The target was a helix-turn-helix DNA-binding domain protein, possibly a single domain of a longer chain. Its site was mostly helical, with neighbouring loops, and mixed many arginines with patches of nonpolar surface.

Target sequence: MTKQSELLGNVLLGLADIAELLGLSPASVRTYHTDANRRRREGNPLDQDMPAPDMVIGRTPAWKRETIDAWKSEREAAAQRNLDRLRQPRGPRTPEPVA

The starting design, a 91-residue minibinder: SNFVPSKSPKEALKRLRKALEKGDVELAKDLTVELVDMILKEKDKKKHKKLKKKTVDTFLKVLRSPVGKSLPSKKRDAYEIMYNYVDVIPN

Every structure here was predicted, and every judgement of binding was inferred from those models, with nothing measured. Replacements were always made in the binder.

Step 1 changed Leu60 to Tyr and Asp87 to Glu in the starting design. Leu60, in helix 3, had rested against target Ala27, Ser28 and Thr31. Asp87, in helix 5, had a hydrogen bond to target Ser28 and a salt bridge with Arg75. Predicted affinity was lower, and both replacements were dropped. The tyrosine touched only target Ala27, while the glutamate kept the salt bridge but traded Ser28 for Leu24 and Tyr32. The larger side chains may have fitted poorly around target Ser28, though their effects could not be separated.

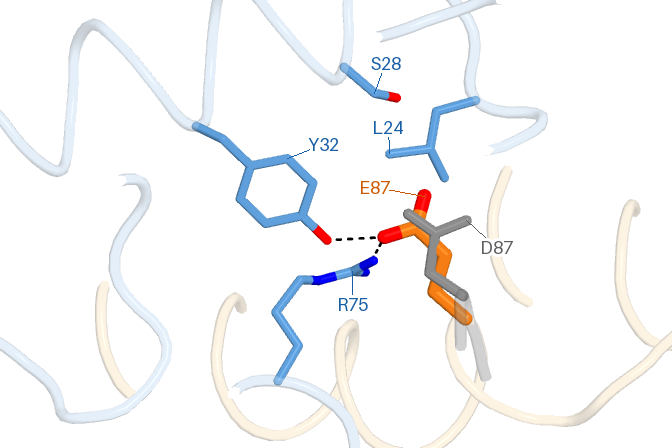
Asp87 to Glu beside target Leu24, Ser28, Tyr32 and Arg75, with the old side chain gray, the new one orange and target residues blue. Dashes in these pictures mark polar contacts in a single prediction; only those that persist from model to model count as bonds in the text.

Step 2 changed Asn84 to Pro in helix 5. The asparagine had hydrogen-bonded to target Tyr32 and to both the side chain and backbone of Arg75, and lay against Gln48. The modelled interaction became far weaker, so the starting design remained the running best. The proline could not be placed reliably. It lacks asparagine's hydrogen-bonding groups and a backbone NH, so it probably both removed the polar links and disturbed the helix.

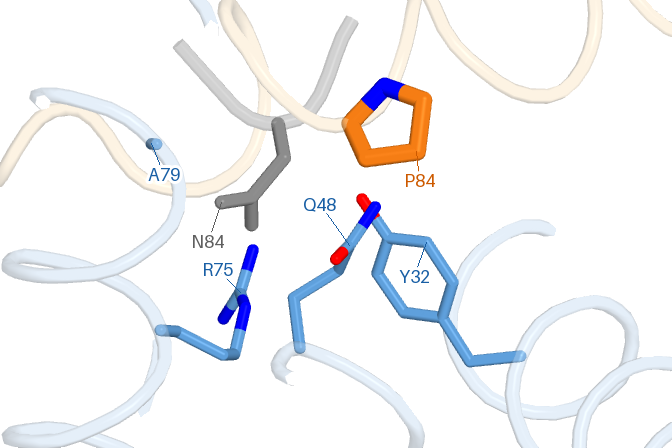
Asn84 to Pro, with target Tyr32, Gln48, Arg75 and Ala79.

Step 3 changed Lys29 to Glu in helix 2, where the lysine had leaned on target Leu86. This variant was a better predicted binder and became the running best. Glu29 kept that contact and added a salt bridge with target Arg90. An acid presumably suited this arginine-bearing stretch better than another positive charge did. Contacts shifted elsewhere too: binder Asn84 gained a hydrogen bond to target Gln48, and binder Arg76 lost its bridge to target Asp35.

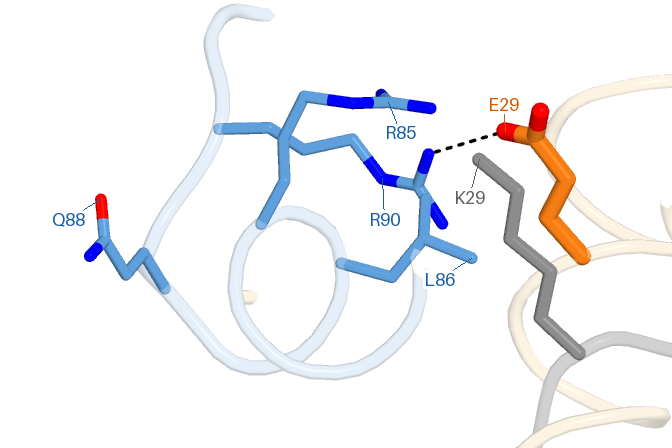
Lys29 to Glu, with target Arg85, Leu86, Gln88 and Arg90.

Step 4 changed Leu27 to Ala, at a helix 2 position that had touched target Glu96. Predicted affinity stayed about level, and Leu27 was retained. The alanine made no lasting contact, suggesting that packing against this outlying part of the target contributed little.

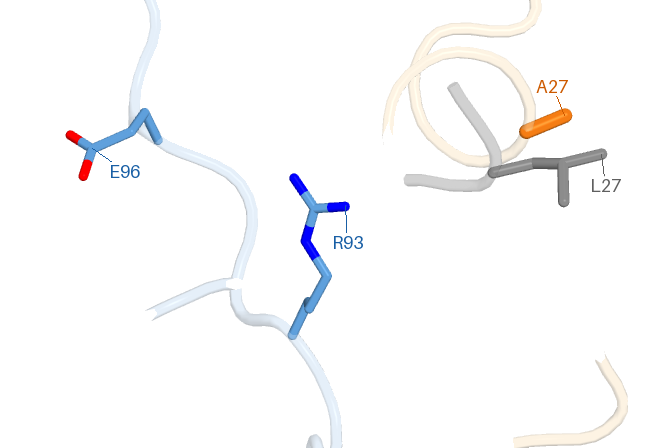
Leu27 to Ala, with target Arg93 and Glu96.

Step 5 combined Lys41 to Ser with Glu80 to Ile. Lys41, in helix 2, had no regular partner on the target. Glu80, in helix 5, had lain against target Tyr32 and Asp35, with a salt bridge to Arg39 and a backbone hydrogen bond to Gln48. The predicted effect was strongly negative, and the pair was discarded. Ser41 stayed clear of the target, Ile80 kept only target Tyr32, and binder Asn84 lost its hold on target Gln48. Loss of the polar network around position 80 was the likelier cause, although that replacement was not tested alone.

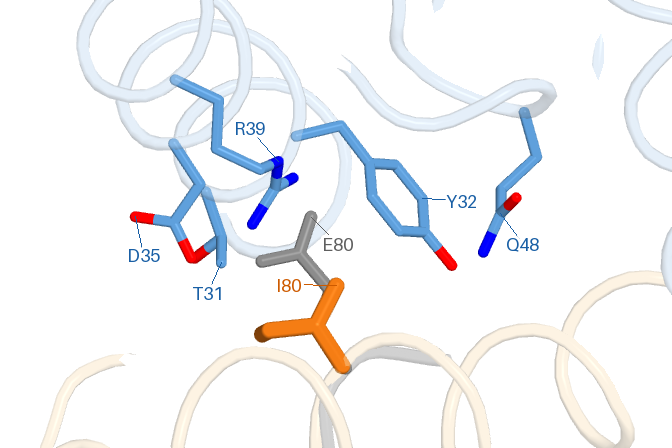
Glu80 to Ile, with target Tyr32, Asp35, Arg39 and Gln48.

Step 6 changed Phe3 to Asp in the opening loop and Arg15 to Asn in helix 1. Phe3 had grazed target Arg93, and Arg15 had formed a salt bridge with target Glu96. The variant was predicted to bind about as well and was not adopted. Neither new residue held a contact, so that peripheral bridge appeared dispensable.

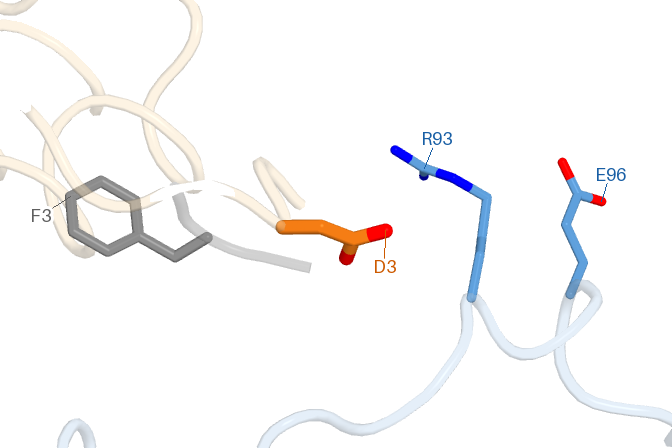
Phe3 to Asp, with target Arg93 and Glu96.

Step 7 paired Arg15 to Gln with Val88 to Leu. Arg15 had bridged to target Glu96, while Val88, in helix 5, had nestled among target Arg75, Glu76 and Ala79. The modelled interaction weakened, and the running best stood. Gln15 did not engage the target, Leu88 lost target Ala79, and binder Asn84 lost its bond to the backbone of target Arg75. Since removing Arg15 had been tolerated in step 6, the bulkier leucine was the more plausible cause, perhaps by nudging the helix out of position.

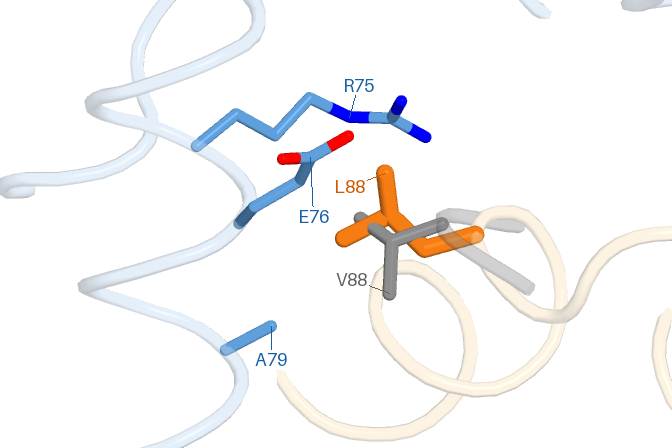
Val88 to Leu, with target Arg75, Glu76 and Ala79.

Step 8 changed Tyr83 to Gln and Asn84 to Tyr, neighbours in helix 5. In the running best, Tyr83 had touched target Tyr32, and Asn84 had hydrogen-bonded to target Gln48 and Arg75. This was a far poorer predicted binder and was set aside. Gln83 bonded to target Ser28 and Tyr32. Tyr84 reached target Tyr32 and the Gln48 backbone but lost Arg75, and binder Glu80 lost its backbone bond to target Gln48. The ring may have been too large for the space asparagine occupied, though the change at position 83 could have contributed.

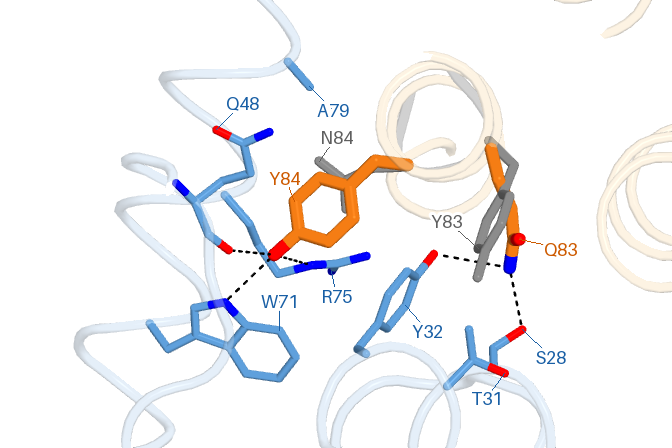
Tyr83 to Gln and Asn84 to Tyr, with target Ser28, Tyr32, Gln48 and Arg75.

Step 9 changed Asp30 to Tyr and Glu80 to His. Asp30, in helix 2, had formed salt bridges with target Arg90 and Arg93. Glu80 had bridged to target Arg39 while sitting near the like charges of Asp35 and Asp49. The predicted effect was roughly neutral, and neither replacement was kept. Tyr30 made no stable contact, and binder Glu29 lost its bridge. His80, however, hydrogen-bonded to target Arg39, kept the backbone bond to Gln48 and touched Thr31, Tyr32 and Asp35. Histidine seemed to preserve the polar role that isoleucine had lost, although gains and losses may have cancelled.

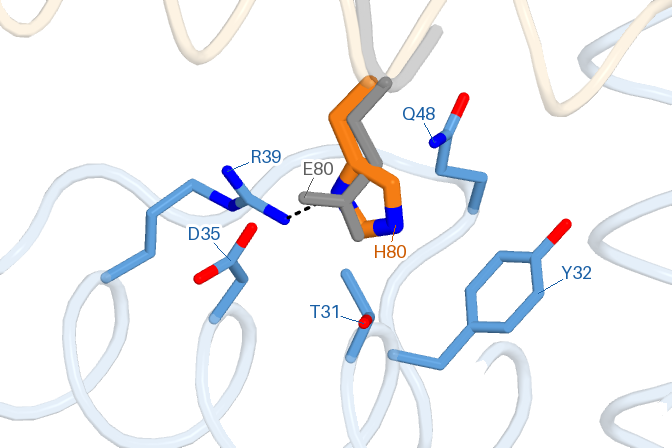
Glu80 to His, with target Thr31, Tyr32, Asp35, Arg39 and Gln48.

Step 10 combined Glu29 to His with Asn84 to Glu. Glu29 had engaged target Leu86 and Arg90, and Asn84 had bonded to target Gln48 and Arg75. Predicted affinity was much lower, leaving the running best in place. His29 lost its partners. Glu84 formed a salt bridge with target Arg75 but no longer bonded to its backbone, and binder Glu80 lost its link to target Gln48. Unlike asparagine, a charged glutamate side chain cannot donate a hydrogen bond, which may have compounded the losses at position 29.

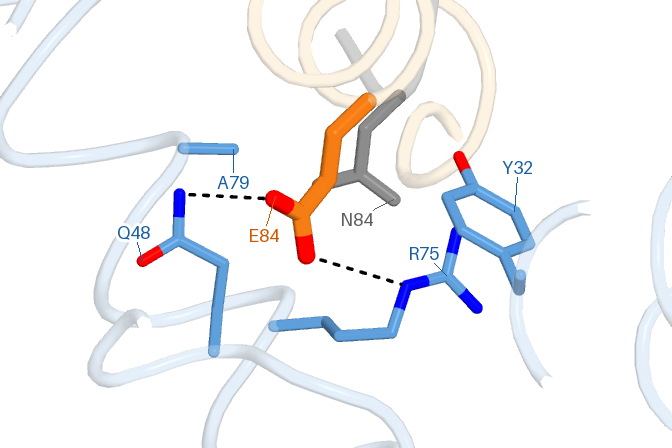
Asn84 to Glu, with target Tyr32, Gln48, Arg75 and Ala79.

Step 11 changed Arg64 to Phe in helix 3, where the arginine had only brushed target Ala27. The modelled interaction was essentially unchanged, and Arg64 stayed. The ring merely skimmed target Thr31, probably too lightly to bury useful surface.

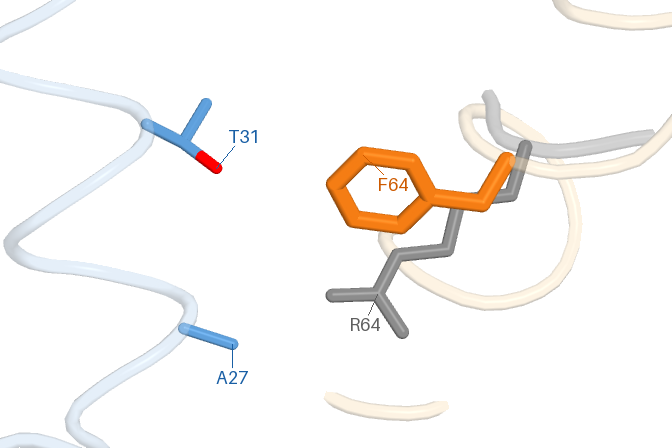
Arg64 to Phe, with target Ala27 and Thr31.

Step 12 changed Arg64 to Asn and Tyr85 to Ile. Arg64 had made glancing contact with target Ala27, while Tyr85, in helix 5, had covered target Ala79, Asn82, Leu83 and Leu86. The variant was predicted to bind better, and both replacements entered the running best. Asn64 scarcely reached target Thr31, and Ile85 kept the tyrosine's partners except Leu86. Binder Glu26 and Val33 gained packing against target Arg90 and Arg87, respectively, and binder Arg76 regained its bridge to target Asp35. The compact isoleucine may have let helix 2 settle closer, but its contribution was not isolated.

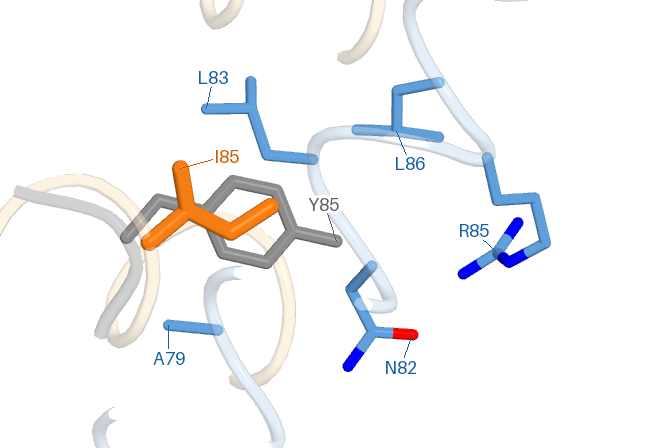
Tyr85 to Ile, with target Ala79, Asn82, Leu83 and Leu86.

Step 13 changed Tyr79 to Phe, at a helix 5 position without a consistent target contact. Predicted affinity hardly moved, so the tyrosine remained. Phenylalanine found no partner either, suggesting that the hydroxyl mattered little to the interface.

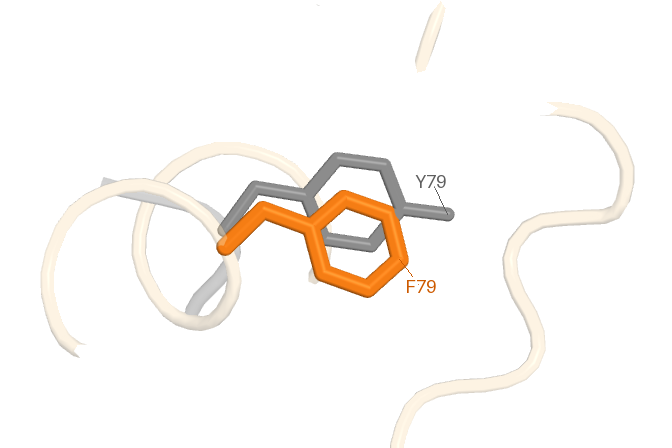
Tyr79 to Phe, with no target residue near enough to be drawn.

Step 14 changed Glu26 to Leu in helix 2. The glutamate had rested on target Arg90 and made a backbone hydrogen bond to it. The result was a comparable predicted binder and was not carried forward. Leucine preserved both interactions, which apparently did not need a negative charge.

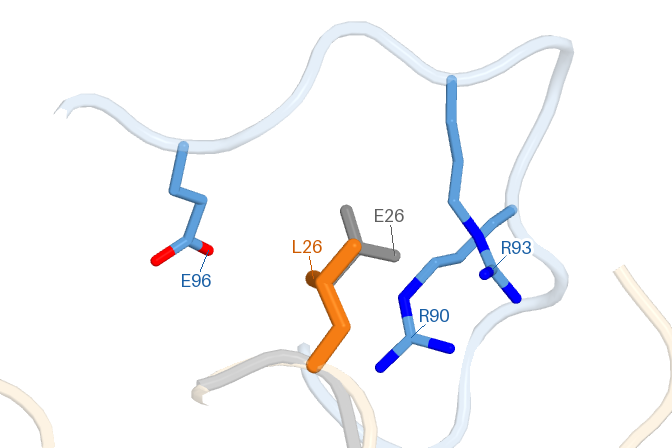
Glu26 to Leu, with target Arg90, Arg93 and Glu96.

Step 15 paired Val67 to Tyr with Ile85 to Tyr. Val67, in helix 4, had made no sustained contact, and Ile85 had sat against target Ala79, Asn82 and Leu83. The predicted effect was negative, and neither was retained. Tyr67 stayed off the target. Tyr85 regained target Leu86, but target Arg90 lost its packing with binder Glu26 and its bridge with binder Glu29. Together with step 12, this suggested that isoleucine suited position 85 better, even though tyrosine reached further.

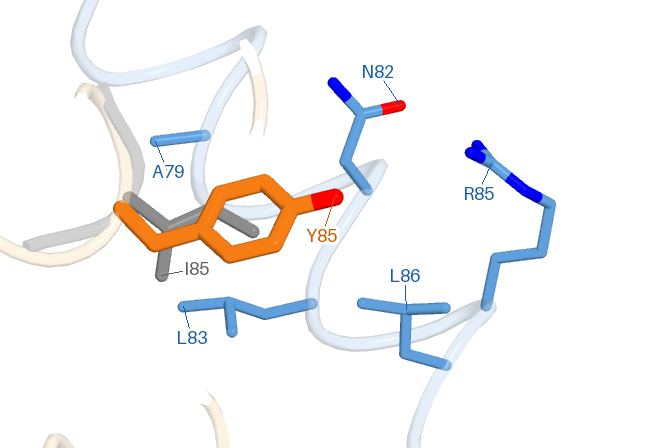
Ile85 to Tyr, with target Ala79, Asn82, Leu83 and Leu86.

Step 16 changed Val33 to Glu and Asp77 to Trp. Val33, in helix 2, had pressed against target Leu86 and Arg87. Asp77, in helix 5, had formed salt bridges with target Arg38 and Arg39 and touched Leu46. The variant was predicted to bind worse and was dropped. Glu33 kept only target Arg87, Trp77 touched only target Asn44, and binder Tyr83 lost target Ser28. The missing bridges, the reduced nonpolar packing or both could have been responsible.

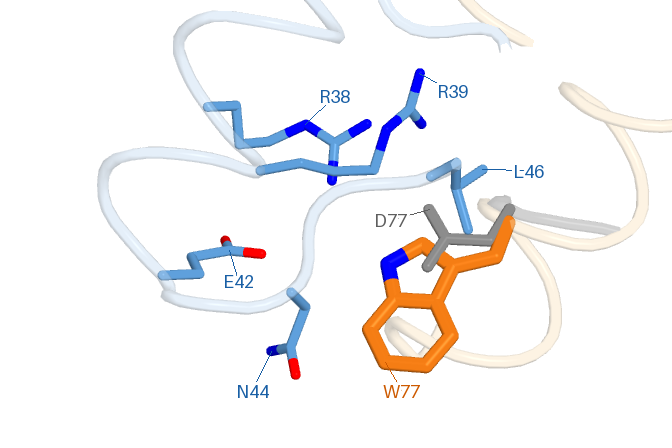
Asp77 to Trp, with target Arg38, Arg39, Asn44 and Leu46.

The best design in the series came from step 12. It carried Lys29 to Glu, Arg64 to Asn and Tyr85 to Ile, had a confidently modelled interface, and was a far better predicted binder than the start.

Its sequence: SNFVPSKSPKEALKRLRKALEKGDVELAEDLTVELVDMILKEKDKKKHKKLKKKTVDTFLKVLNSPVGKSLPSKKRDAYEIMYNIVDVIPN

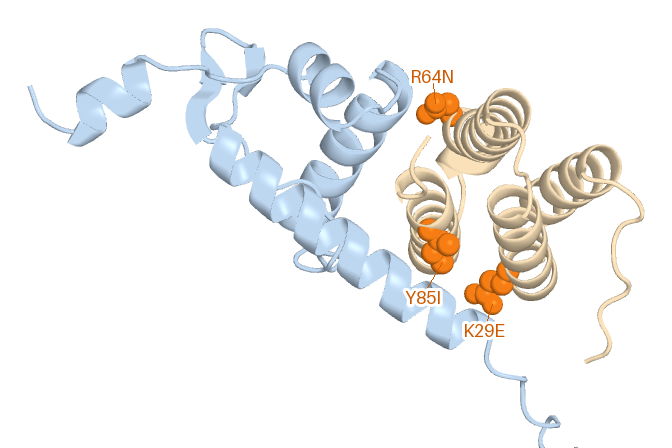
The whole final complex, with the target pale blue, the binder pale orange and side chains that differ from the start as orange spheres.

The predictions favored an interface carried by binder helix 5 and supported by helix 2. At its polar centre they favored the small amide of Asn84, bonded to target Tyr32 and Arg75, with Tyr83 beside it. Acids suited the target's arginines: binder Glu29 faced Arg90, binder Asp77 and Glu80 faced Arg38 and Arg39, and binder Asp87 faced Arg75. Histidine appeared tolerable at position 80, where it kept polar links. Aliphatic side chains suited the nonpolar patches, with Ile85 and Val88 around target Ala79, Val33 on target Leu86, and Leu60 on target Ala27 and Thr31.

The predictions argued most directly against proline at position 84. With the caution that the evidence came from paired replacements, they also disfavored tyrosine or glutamate there, nonpolar residues at 77 or 80, an acid at 33, and extra bulk at 60, 85, 87 or 88. Binder positions 3, 15, 26, 27, 64 and 79 appeared to leave room for variation.